# Fitting a minibinder to the strands and helix of a dehydrogenase

An exposed protein strand poses an awkward chemical problem. Its backbone and its serine and threonine side chains can hydrogen-bond with water, so a binder that covers them has to offer something in return. On this NAD(FAD)-dependent dehydrogenase, such polar groups lie beside a helix bearing isoleucine, phenylalanine and methionine, with positive charges nearby. A 79-residue minibinder has to accommodate all of these at once.

Target sequence: MKRKMTCISCPLGCQLEVEVGDNIKVSGNKCKRGEEYAKNEITNPKRIITSTVKVLGGDRPLVSVKTDKEVPKGLIFEIMKEINKAEAVAPIEIGDVIIENVLETGANVVATSKVLKAGTL

Starting binder sequence: SEEEEFAMVAKNWTLAQMMINPEFEEKFKSAIKGGKTEEFAEEVVELMGDQADVFDLSKEKKKKILKYVLENDLRPYAS

This is the structural model for those sequences.
Amino acid sequence: MKRKMTCISCPLGCQLEVEVGDNIKVSGNKCKRGEEYAKNEITNPKRIITSTVKVLGGDRPLVSVKTDKEVPKGLIFEIMKEINKAEAVAPIEIGDVIIENVLETGANVVATSKVLKAGTL
Amino acid sequence: SEEEEFAMVAKNWTLAQMMINPEFEEKFKSAIKGGKTEEFAEEVVELMGDQADVFDLSKEKKKKILKYVLENDLRPYAS
């Protein structure tokens, strides 16, 4: 299978062609950085995860969360399982870290909404 | 099963969006009240992007599952 992409590792903007088979073959690059760029985009696509976490003692039963940086696509299932196990205690502010360094990815799972403690006026 | 896992992920994703995006929440409420959950489910599958794409299910199957989730699990949030 062949994929085309533009290298963004330098101002030259090389037009790359990537052939994916038993090995990854890159052409069109003028330097080693272009080859490494193409291989990384094929082998390790990264994503932001959005979900919810159970809240104890809050004015709402759930808080919205996201990862604070991109995570490997191959870990999305496992990270969502970790998020589903997690619990947070009210009050919660936007940006609060709910899970630190989830599955050793270097990404944190952080709150994106506020949850007040139950009974707050 | 992969269908049950998709349903749970799609539910959590949709809830998260409703919490942070008032326009999305109003679209959800309108879809429930107006009986347009299938069209909304299709939009949500597209918006989920890679969180939907990691499931080995057809786009049509994802839409049907999400329609069910919207109409049953998430209906209380439309009131």
């Amino acid at each position: 299978m062949k994929r085309k992409m533009t290298c963004i590792s330098c101002p030259l903007g090389c037009q790359l062609e990537v052939e994916v088979g038993d090995n990854i073959k890159v052409s069109g690059n003028k330097c080693k950085r272009g080859e490494e760029y193409a291989k990384n985009e094929i082998t390790n696509p990264k994503r932001i995860i959005t979900s919810t976490v159970k809240v104890l003692g809050g004015d709402r039963p759930l808080v919205s969360v996201k990862t604070d940086k991109e995570v490997p696509k191959g870990l999305i299932f496992e990270i969502m399982k970790e998020i589903n196990k997690a619990e947070a205690v009210a009050p919660i502010e936007i940006g609060d870290v709910i899970i630190e360094n989830v599955l050793e990815t270097g990404a944190n799972v952080v709150a994106t909404s506020k949850v007040l403690k139950a009974g707050t006026l | 099963s992969e269908e049950e896992e998709f349903a749970m992920v799609a539910k959590n994703w949709t809830l998260a969006q409703m919490m942070i995006n008032p326009e999305f929440e109003e679209k959800f409420k309108s879809a429930i009240k107006g009986g347009k959950t299938e069209e909304f489910a299709e939009e949500v599958v597209e918006l989920m992007g890679d969180q939907a794409d990691v499931f080995d299910l057809s786009k049509e199957k994802k839409k049907k599952i999400l329609k069910y989730v919207l109409e049953n699990d998430l209906r209380p949030y439309a009131s």

Every structure here is predicted, and every change in binding is computed from those structures rather than measured.

At the start, the binder's helix 1 runs across the site, from M8 against target N84 to I20 against target T112. From helix 4, binder D50 pairs with target R47, while binder Q51 reaches the backbone of target T50. Binder V54 and the adjoining loop residue F55 rest on the target's helix. Each trial makes one or more replacements in the incumbent, the best binder so far, and is compared with it.

## Helix 4 and the target backbone

Trial 1 makes the replacement Q51->Y in helix 4, and predicted binding is worse than that of the starting design. The glutamine lies against target I49 and M80 and hydrogen-bonds to the backbone of target T50. The tyrosine variant cannot be placed reliably, perhaps because a rigid ring does not fit in this setting as the flexible amide does.

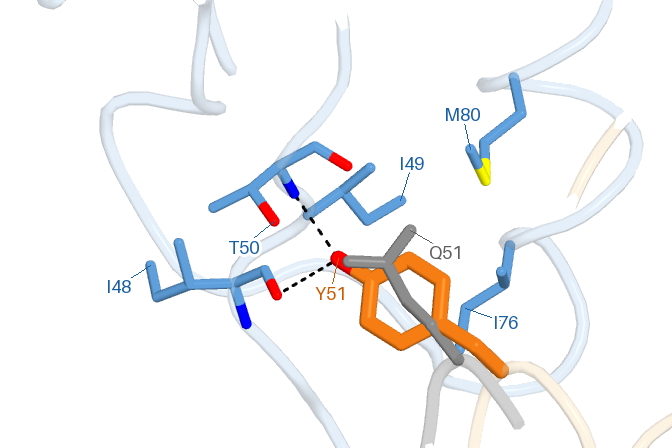
Binder Q51->Y near target I49, T50 and M80, with the old side chain in gray, the new one in orange and target residues in blue. Dashes in these pictures mark polar contacts in a single prediction; the text follows the consensus of the predictions, so the two can differ.

In trial 2, Q51->A is predicted to hinder binding severely. No dependable pose emerges, but a methyl group can neither make glutamine's hydrogen bond nor fill its space, which probably accounts for the loss. The starting design stays in place.

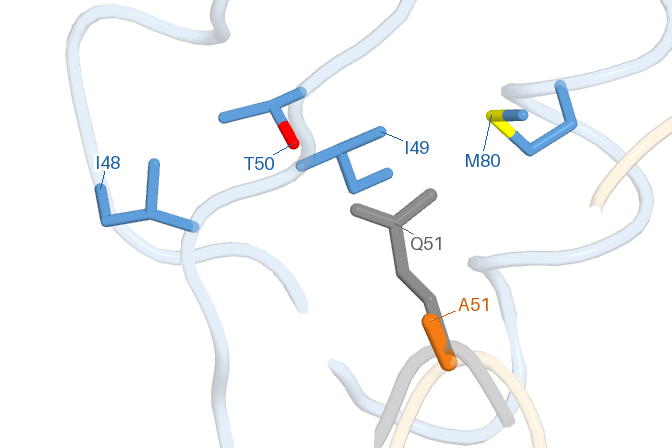
Binder Q51->A beside target I48, I49, T50 and M80.

## Helix 5, away from the contact surface

Trial 3 tries L66->V in helix 5, and by the prediction this variant may well bind more tightly than the incumbent. Neither side chain keeps a steady contact with the target, although binder N12 now settles against target S51. The smaller residue may adjust the binder's own packing, but the contacts offer no direct explanation. L66->V is carried forward.

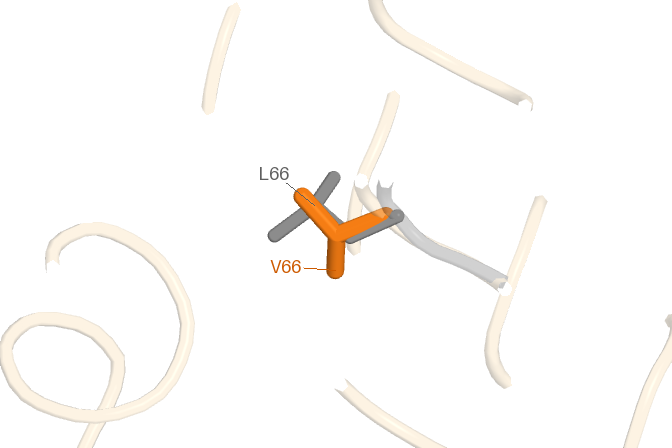
Binder L66->V, with the old binder laid onto the new pose and no target residue close enough to draw.

## Across the face of helices 1 and 4

Trial 4 combines E5->Q and A16->K in helix 1, rendering the modelled binder far less sticky toward the target. Binder E5 only grazes target F77 and K81, whereas binder A16 nestles against target S51 and S64. The variant has no trustworthy pose. A long, charged lysine could crowd the alanine's niche, though the two replacements cannot be separated.

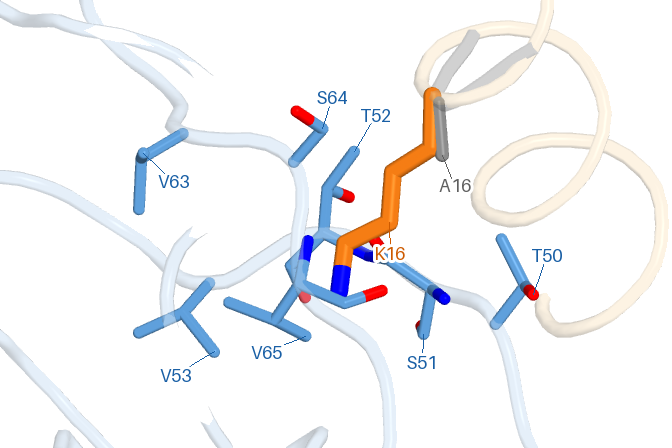
Binder A16->K near target S51 and S64, with the variant laid onto the earlier design's pose.

In trial 5, the binder carries N21->I in a loop and D50->W in helix 4, and its computed association is strongly disfavored relative to the incumbent. Binder N21 hardly reaches target I8, but binder D50 forms salt bridges with target R47 and K73 and touches target I76. Tryptophan cannot supply that negative charge. This is a plausible cause, although both residues change and the variant's placement is uncertain.

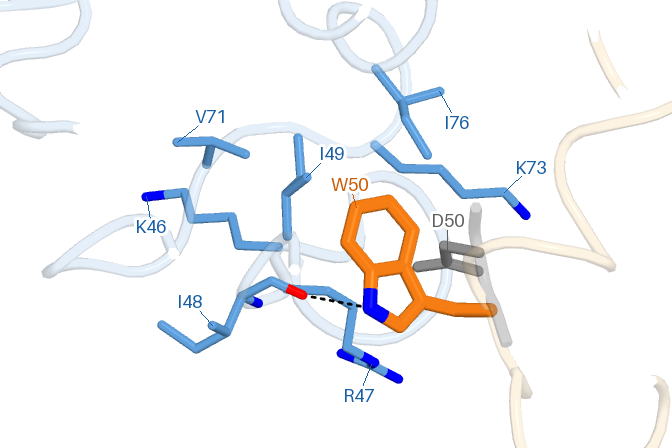
Binder D50->W among target R47, K73 and I76.

Trial 6 returns to Q51->Y, now with V66 in the binder, and one would expect it to bind much more weakly than the incumbent. Again, glutamine's bond to the backbone of target T50 is given up with no convincing arrangement in its place. The helix 5 replacement apparently does not suffice to accommodate tyrosine.

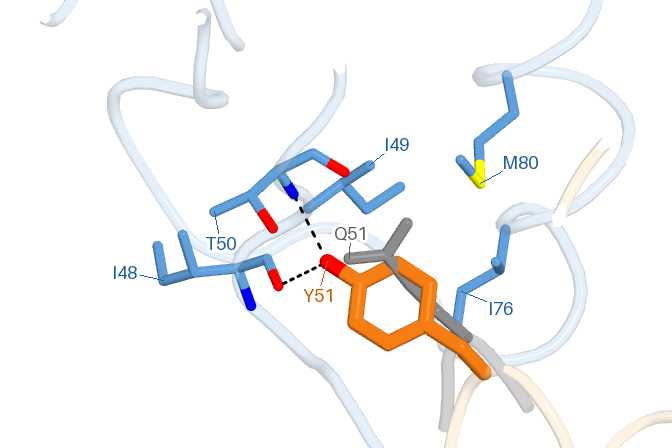
Binder Q51->Y with target I48, I49, T50, I76 and M80.

Trial 7 introduces I20->E at the end of helix 1, and modelled binding is worse than the incumbent's. Glutamate keeps isoleucine's contact with target T112 and adds a hydrogen bond to it, while binder N12 loses touch with target S51. A new hydrogen bond need not be a net gain, since the groups involved must first give up their water.

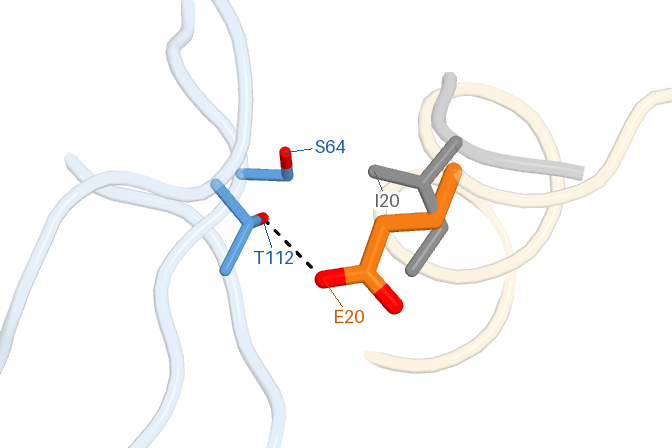
Binder I20->E beside target S64 and T112.

In trial 8, W13->Q in helix 1 greatly hinders predicted binding. The tryptophan lies against target T50, and the glutamine variant finds no reliable pose. The broad ring may shelter this part of the strand or support the binder's fold in a way that a smaller, polar side chain cannot.

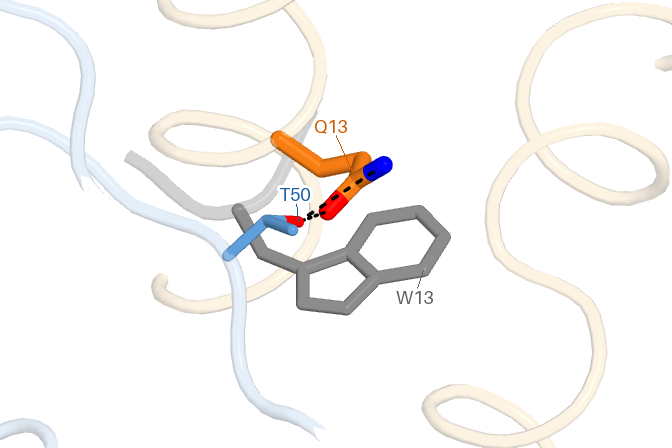
Binder W13->Q next to target T50.

Trial 9 pairs Q51->Y with V54->I in helix 4, and the computation suggests this variant may well bind far less tightly than the incumbent. Binder V54 sits against target I76 and F77, near the spot where binder Q51 meets the target backbone. The new contacts cannot be read with confidence, but enlarging the valine does not appear to make tyrosine workable.

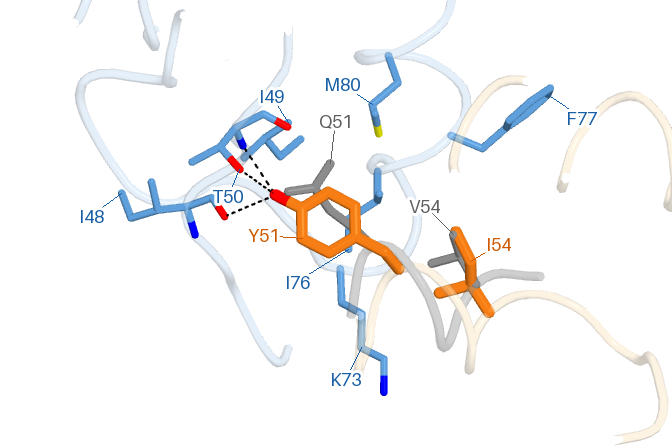
Binder Q51->Y and V54->I facing target I49, T50, I76, F77 and M80.

## Helix 1 along the strands and loops

Trial 10 makes I20->L, which leaves the binder less sticky toward the target in the prediction. Leucine retains the contact with target T112 and also reaches target S64. However, binder A16 loses that serine, and binder N12 loses target S51. Moving the side chain's branch point seems to disturb the fit elsewhere along the helix.

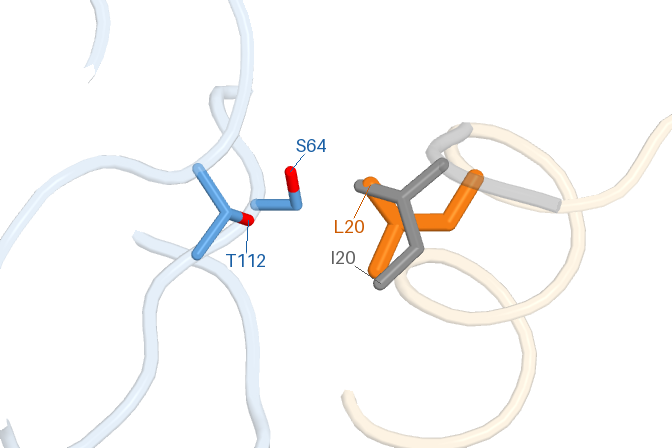
Binder I20->L near target S64 and T112.

For trial 11's binder, carrying I20->E and the helix 5 replacement Y68->K, predicted association is favored over the incumbent. Glutamate touches target T112 as isoleucine does, and binder position 68 has no lasting target contact before or after. Since I20->E alone loses in trial 7, Y68->K appears to make the difference, by itself or in concert with the glutamate. The contacts do not reveal how. Both replacements join L66->V in the incumbent.

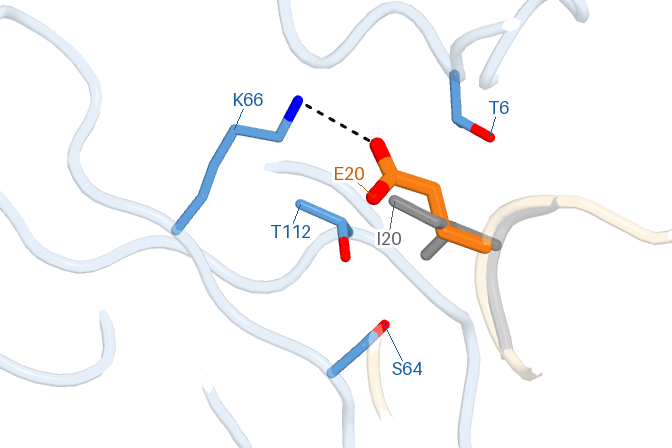
Binder I20->E near target S64, K66 and T112, with the old binder laid onto the new pose.

Trial 12 combines N12->D in helix 1 with F55->L in the loop after helix 4, and the expectation is weaker binding than the incumbent's. The asparagine hydrogen-bonds to target T52 and N84, whereas aspartate, whose charged side chain can only accept such bonds, turns to target S51. Leucine keeps phenylalanine's contact with target F77 but not with target M80. Neighboring contacts rearrange too, with binder Q51 losing target I49, and either replacement could be responsible.

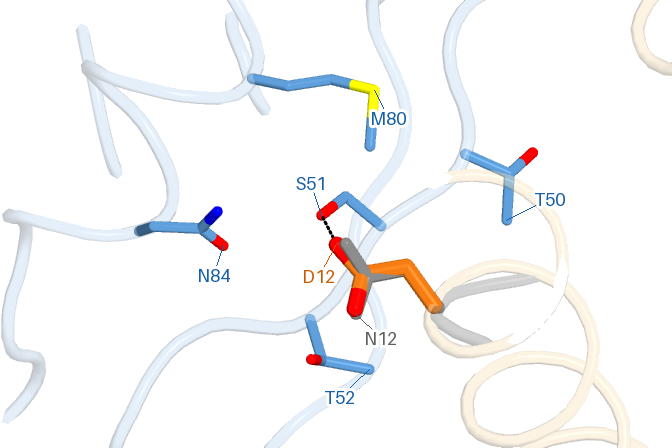
Binder N12->D among target S51, T52, M80 and N84, with the old binder laid onto the new pose.

After E20->H in trial 13, computed binding is worse than that of the incumbent. Histidine stays against target T112 and adds hydrogen bonds to it and to target S64. Meanwhile, binder W13 and Q51 lose their packing against target T50, and binder A16 parts from target S64. Gains at the end of the helix may come at the expense of the center.

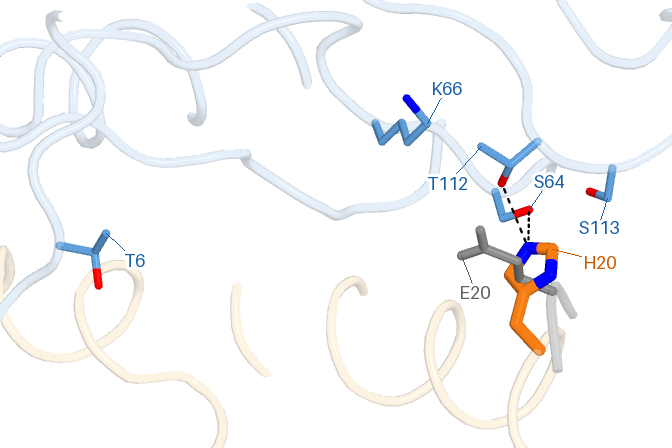
Binder E20->H beside target S64, K66 and T112.

## The central strand and its flanks

In trial 14, Q51->L is computed to hinder binding badly. Leucine has no side-chain group to bond with the backbone of target T50, and it leaves target I49 and M80 for target R47. The whole binder shifts. Binder E2 gains a salt bridge with target K73, but binder M8 and N12 both let go of target N84, suggesting that position 51 helps set the binder's alignment.

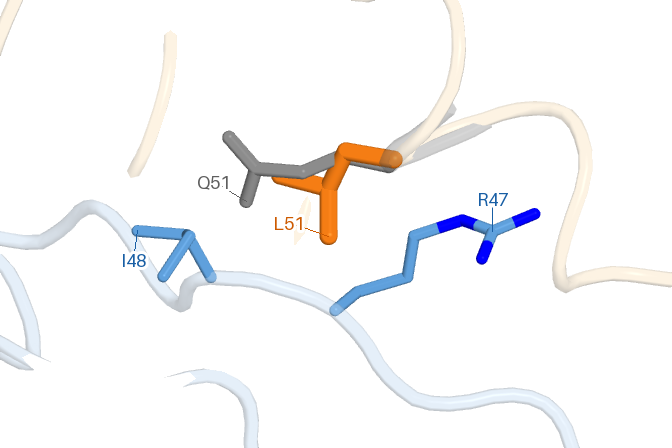
Binder Q51->L near target R47 and I48, with the old binder laid onto the new pose.

Trial 15 brings together M19->R in helix 1 and Q51->E, and as modelled the pair may well bind far less tightly than the incumbent. Binder M19 spreads over target T52, L62, V63 and S64, while binder Q51 bonds to the backbone of target T50. The variant has no credible pose. Either new charge could be costly to bury, and glutamate also lacks glutamine's hydrogen-bond donor.

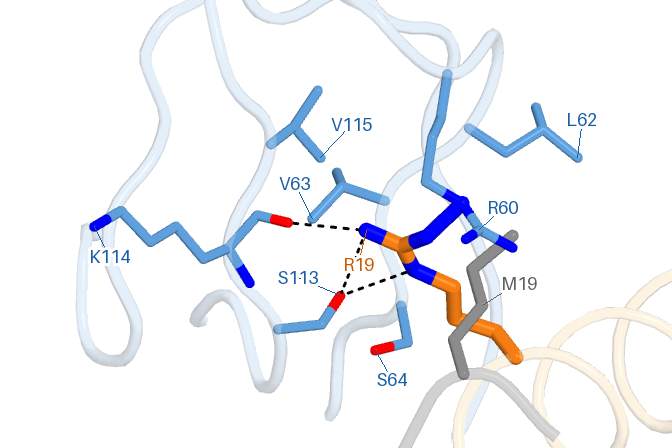
Binder M19->R near target R60, L62, V63 and S64.

Trial 16 makes E20->I and Q51->M, which are predicted to render the binder less sticky. Isoleucine still touches target T112. Methionine reproduces glutamine's packing against target I49, T50 and M80, but lacks the backbone hydrogen bond. This hints that shape alone is not enough, although the reversion at binder position 20 may contribute.

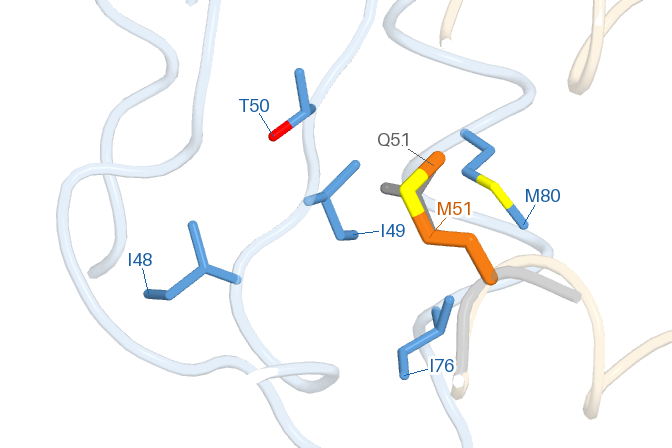
Binder Q51->M among target I49, T50 and M80.

With E20->I and V54->I in trial 17, modelled association is disfavored relative to the incumbent. Binder I54 adds target F77 to the valine's contact with target I76. Yet binder I20 only brushes target S64 and T112, and binder Q51 no longer packs against target T50. Extra contact with the helix apparently fails to offset a looser fit elsewhere.

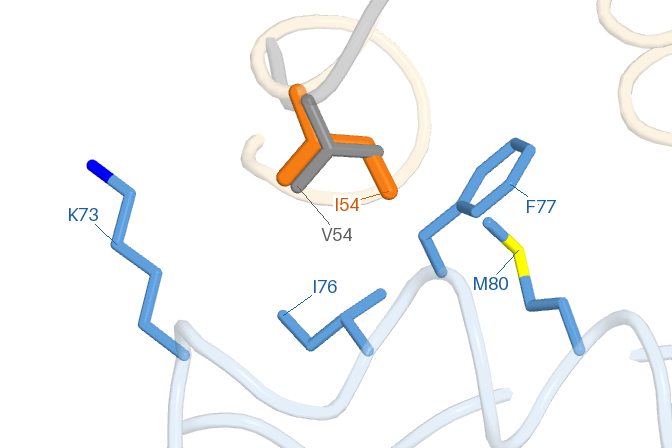
Binder V54->I facing target I76 and F77, with the old binder laid onto the new pose.

Trial 18 introduces A16->E and E20->S, and one would expect much weaker binding than the incumbent's. Beforehand, binder A16 fits against target S51 and S64, and binder E20 against target T112. Afterward, the pose is unresolved. As in trial 4, a large charged residue may overfill the alanine's space, though again a second replacement clouds the inference.

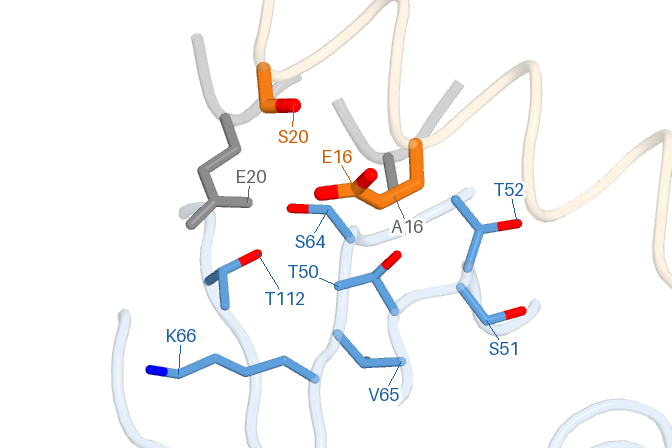
Binder A16->E and E20->S near target S51, S64 and T112.

Trial 19 pairs E5->D with Q51->Y, and predicted binding is far better than the incumbent's. Aspartate touches target F77, as glutamate does. Tyrosine hydrogen-bonds to the backbone of target I48 as well as T50, and lies against target I49, I76 and M80. Binder M8 gains target F77, M80 and K81, while binder N12, W13 and A16 give up some packing on the strands.

A hydroxyl on an aromatic ring seems well suited to backbone groups surrounded by nonpolar side chains. Yet the same tyrosine loses in trials 1, 6 and 9, so its fit probably depends on E5->D, the inherited I20->E and Y68->K, or some combination. The contacts do not settle which. Both new replacements are kept.

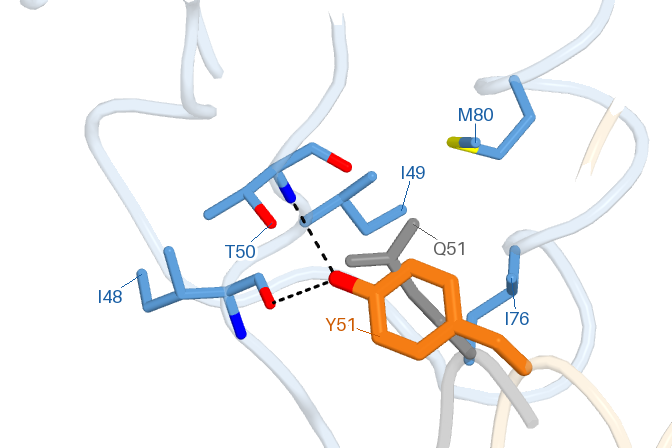
Binder Q51->Y surrounded by target I48, I49, T50, I76 and M80.

## The whole interface

The best design carries E5->D, I20->E, Q51->Y, L66->V and Y68->K. Its interface is modelled with confidence, and it is predicted to bind far better than the start.

Final binder sequence: SEEEDFAMVAKNWTLAQMMENPEFEEKFKSAIKGGKTEEFAEEVVELMGDYADVFDLSKEKKKKIVKKVLENDLRPYAS

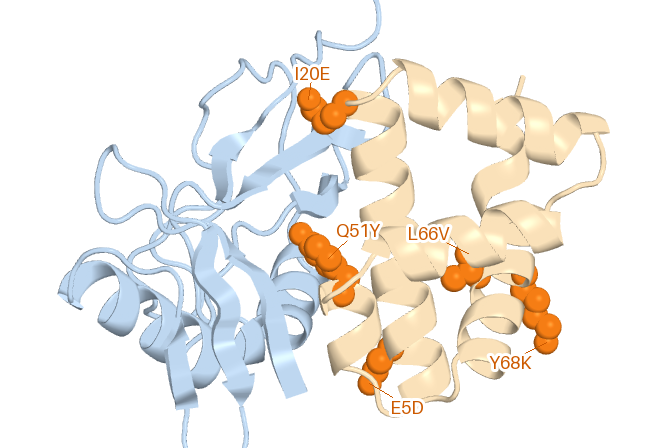
The final complex, with the target in pale blue, the binder in pale orange and side chains that differ from the start as orange spheres.

The predictions favor a side chain at binder position 51 that both hydrogen-bonds to the backbone of target T50 and packs against target I49 and M80. Glutamine does this in several backgrounds, while tyrosine succeeds only in the binder that also has D5, E20, V66 and K68. Variants with alanine, leucine, methionine or glutamate there all fare worse.

Around that anchor, the favored design sets nonpolar M8, V9, V54 and F55 against the target's helix, and L15 and M19 against target L62. It keeps an amide at binder position 12 for target N84, an acid at 50 for target R47 and K73, and a small alanine at 16. Binder W13 is worth retaining, although its contact with target T50 is absent from the final pose. Binder E20 hydrogen-bonds to target S64 and T112, but improves on isoleucine only in designs that also carry K68.

The predictions argue against shrinking binder W13 to glutamine and, less firmly because the replacements come in pairs, against large charged residues at 16, arginine at 19 or losing the acid at 50. They also discourage adding contacts at the rim when the fit at the center loosens as a result.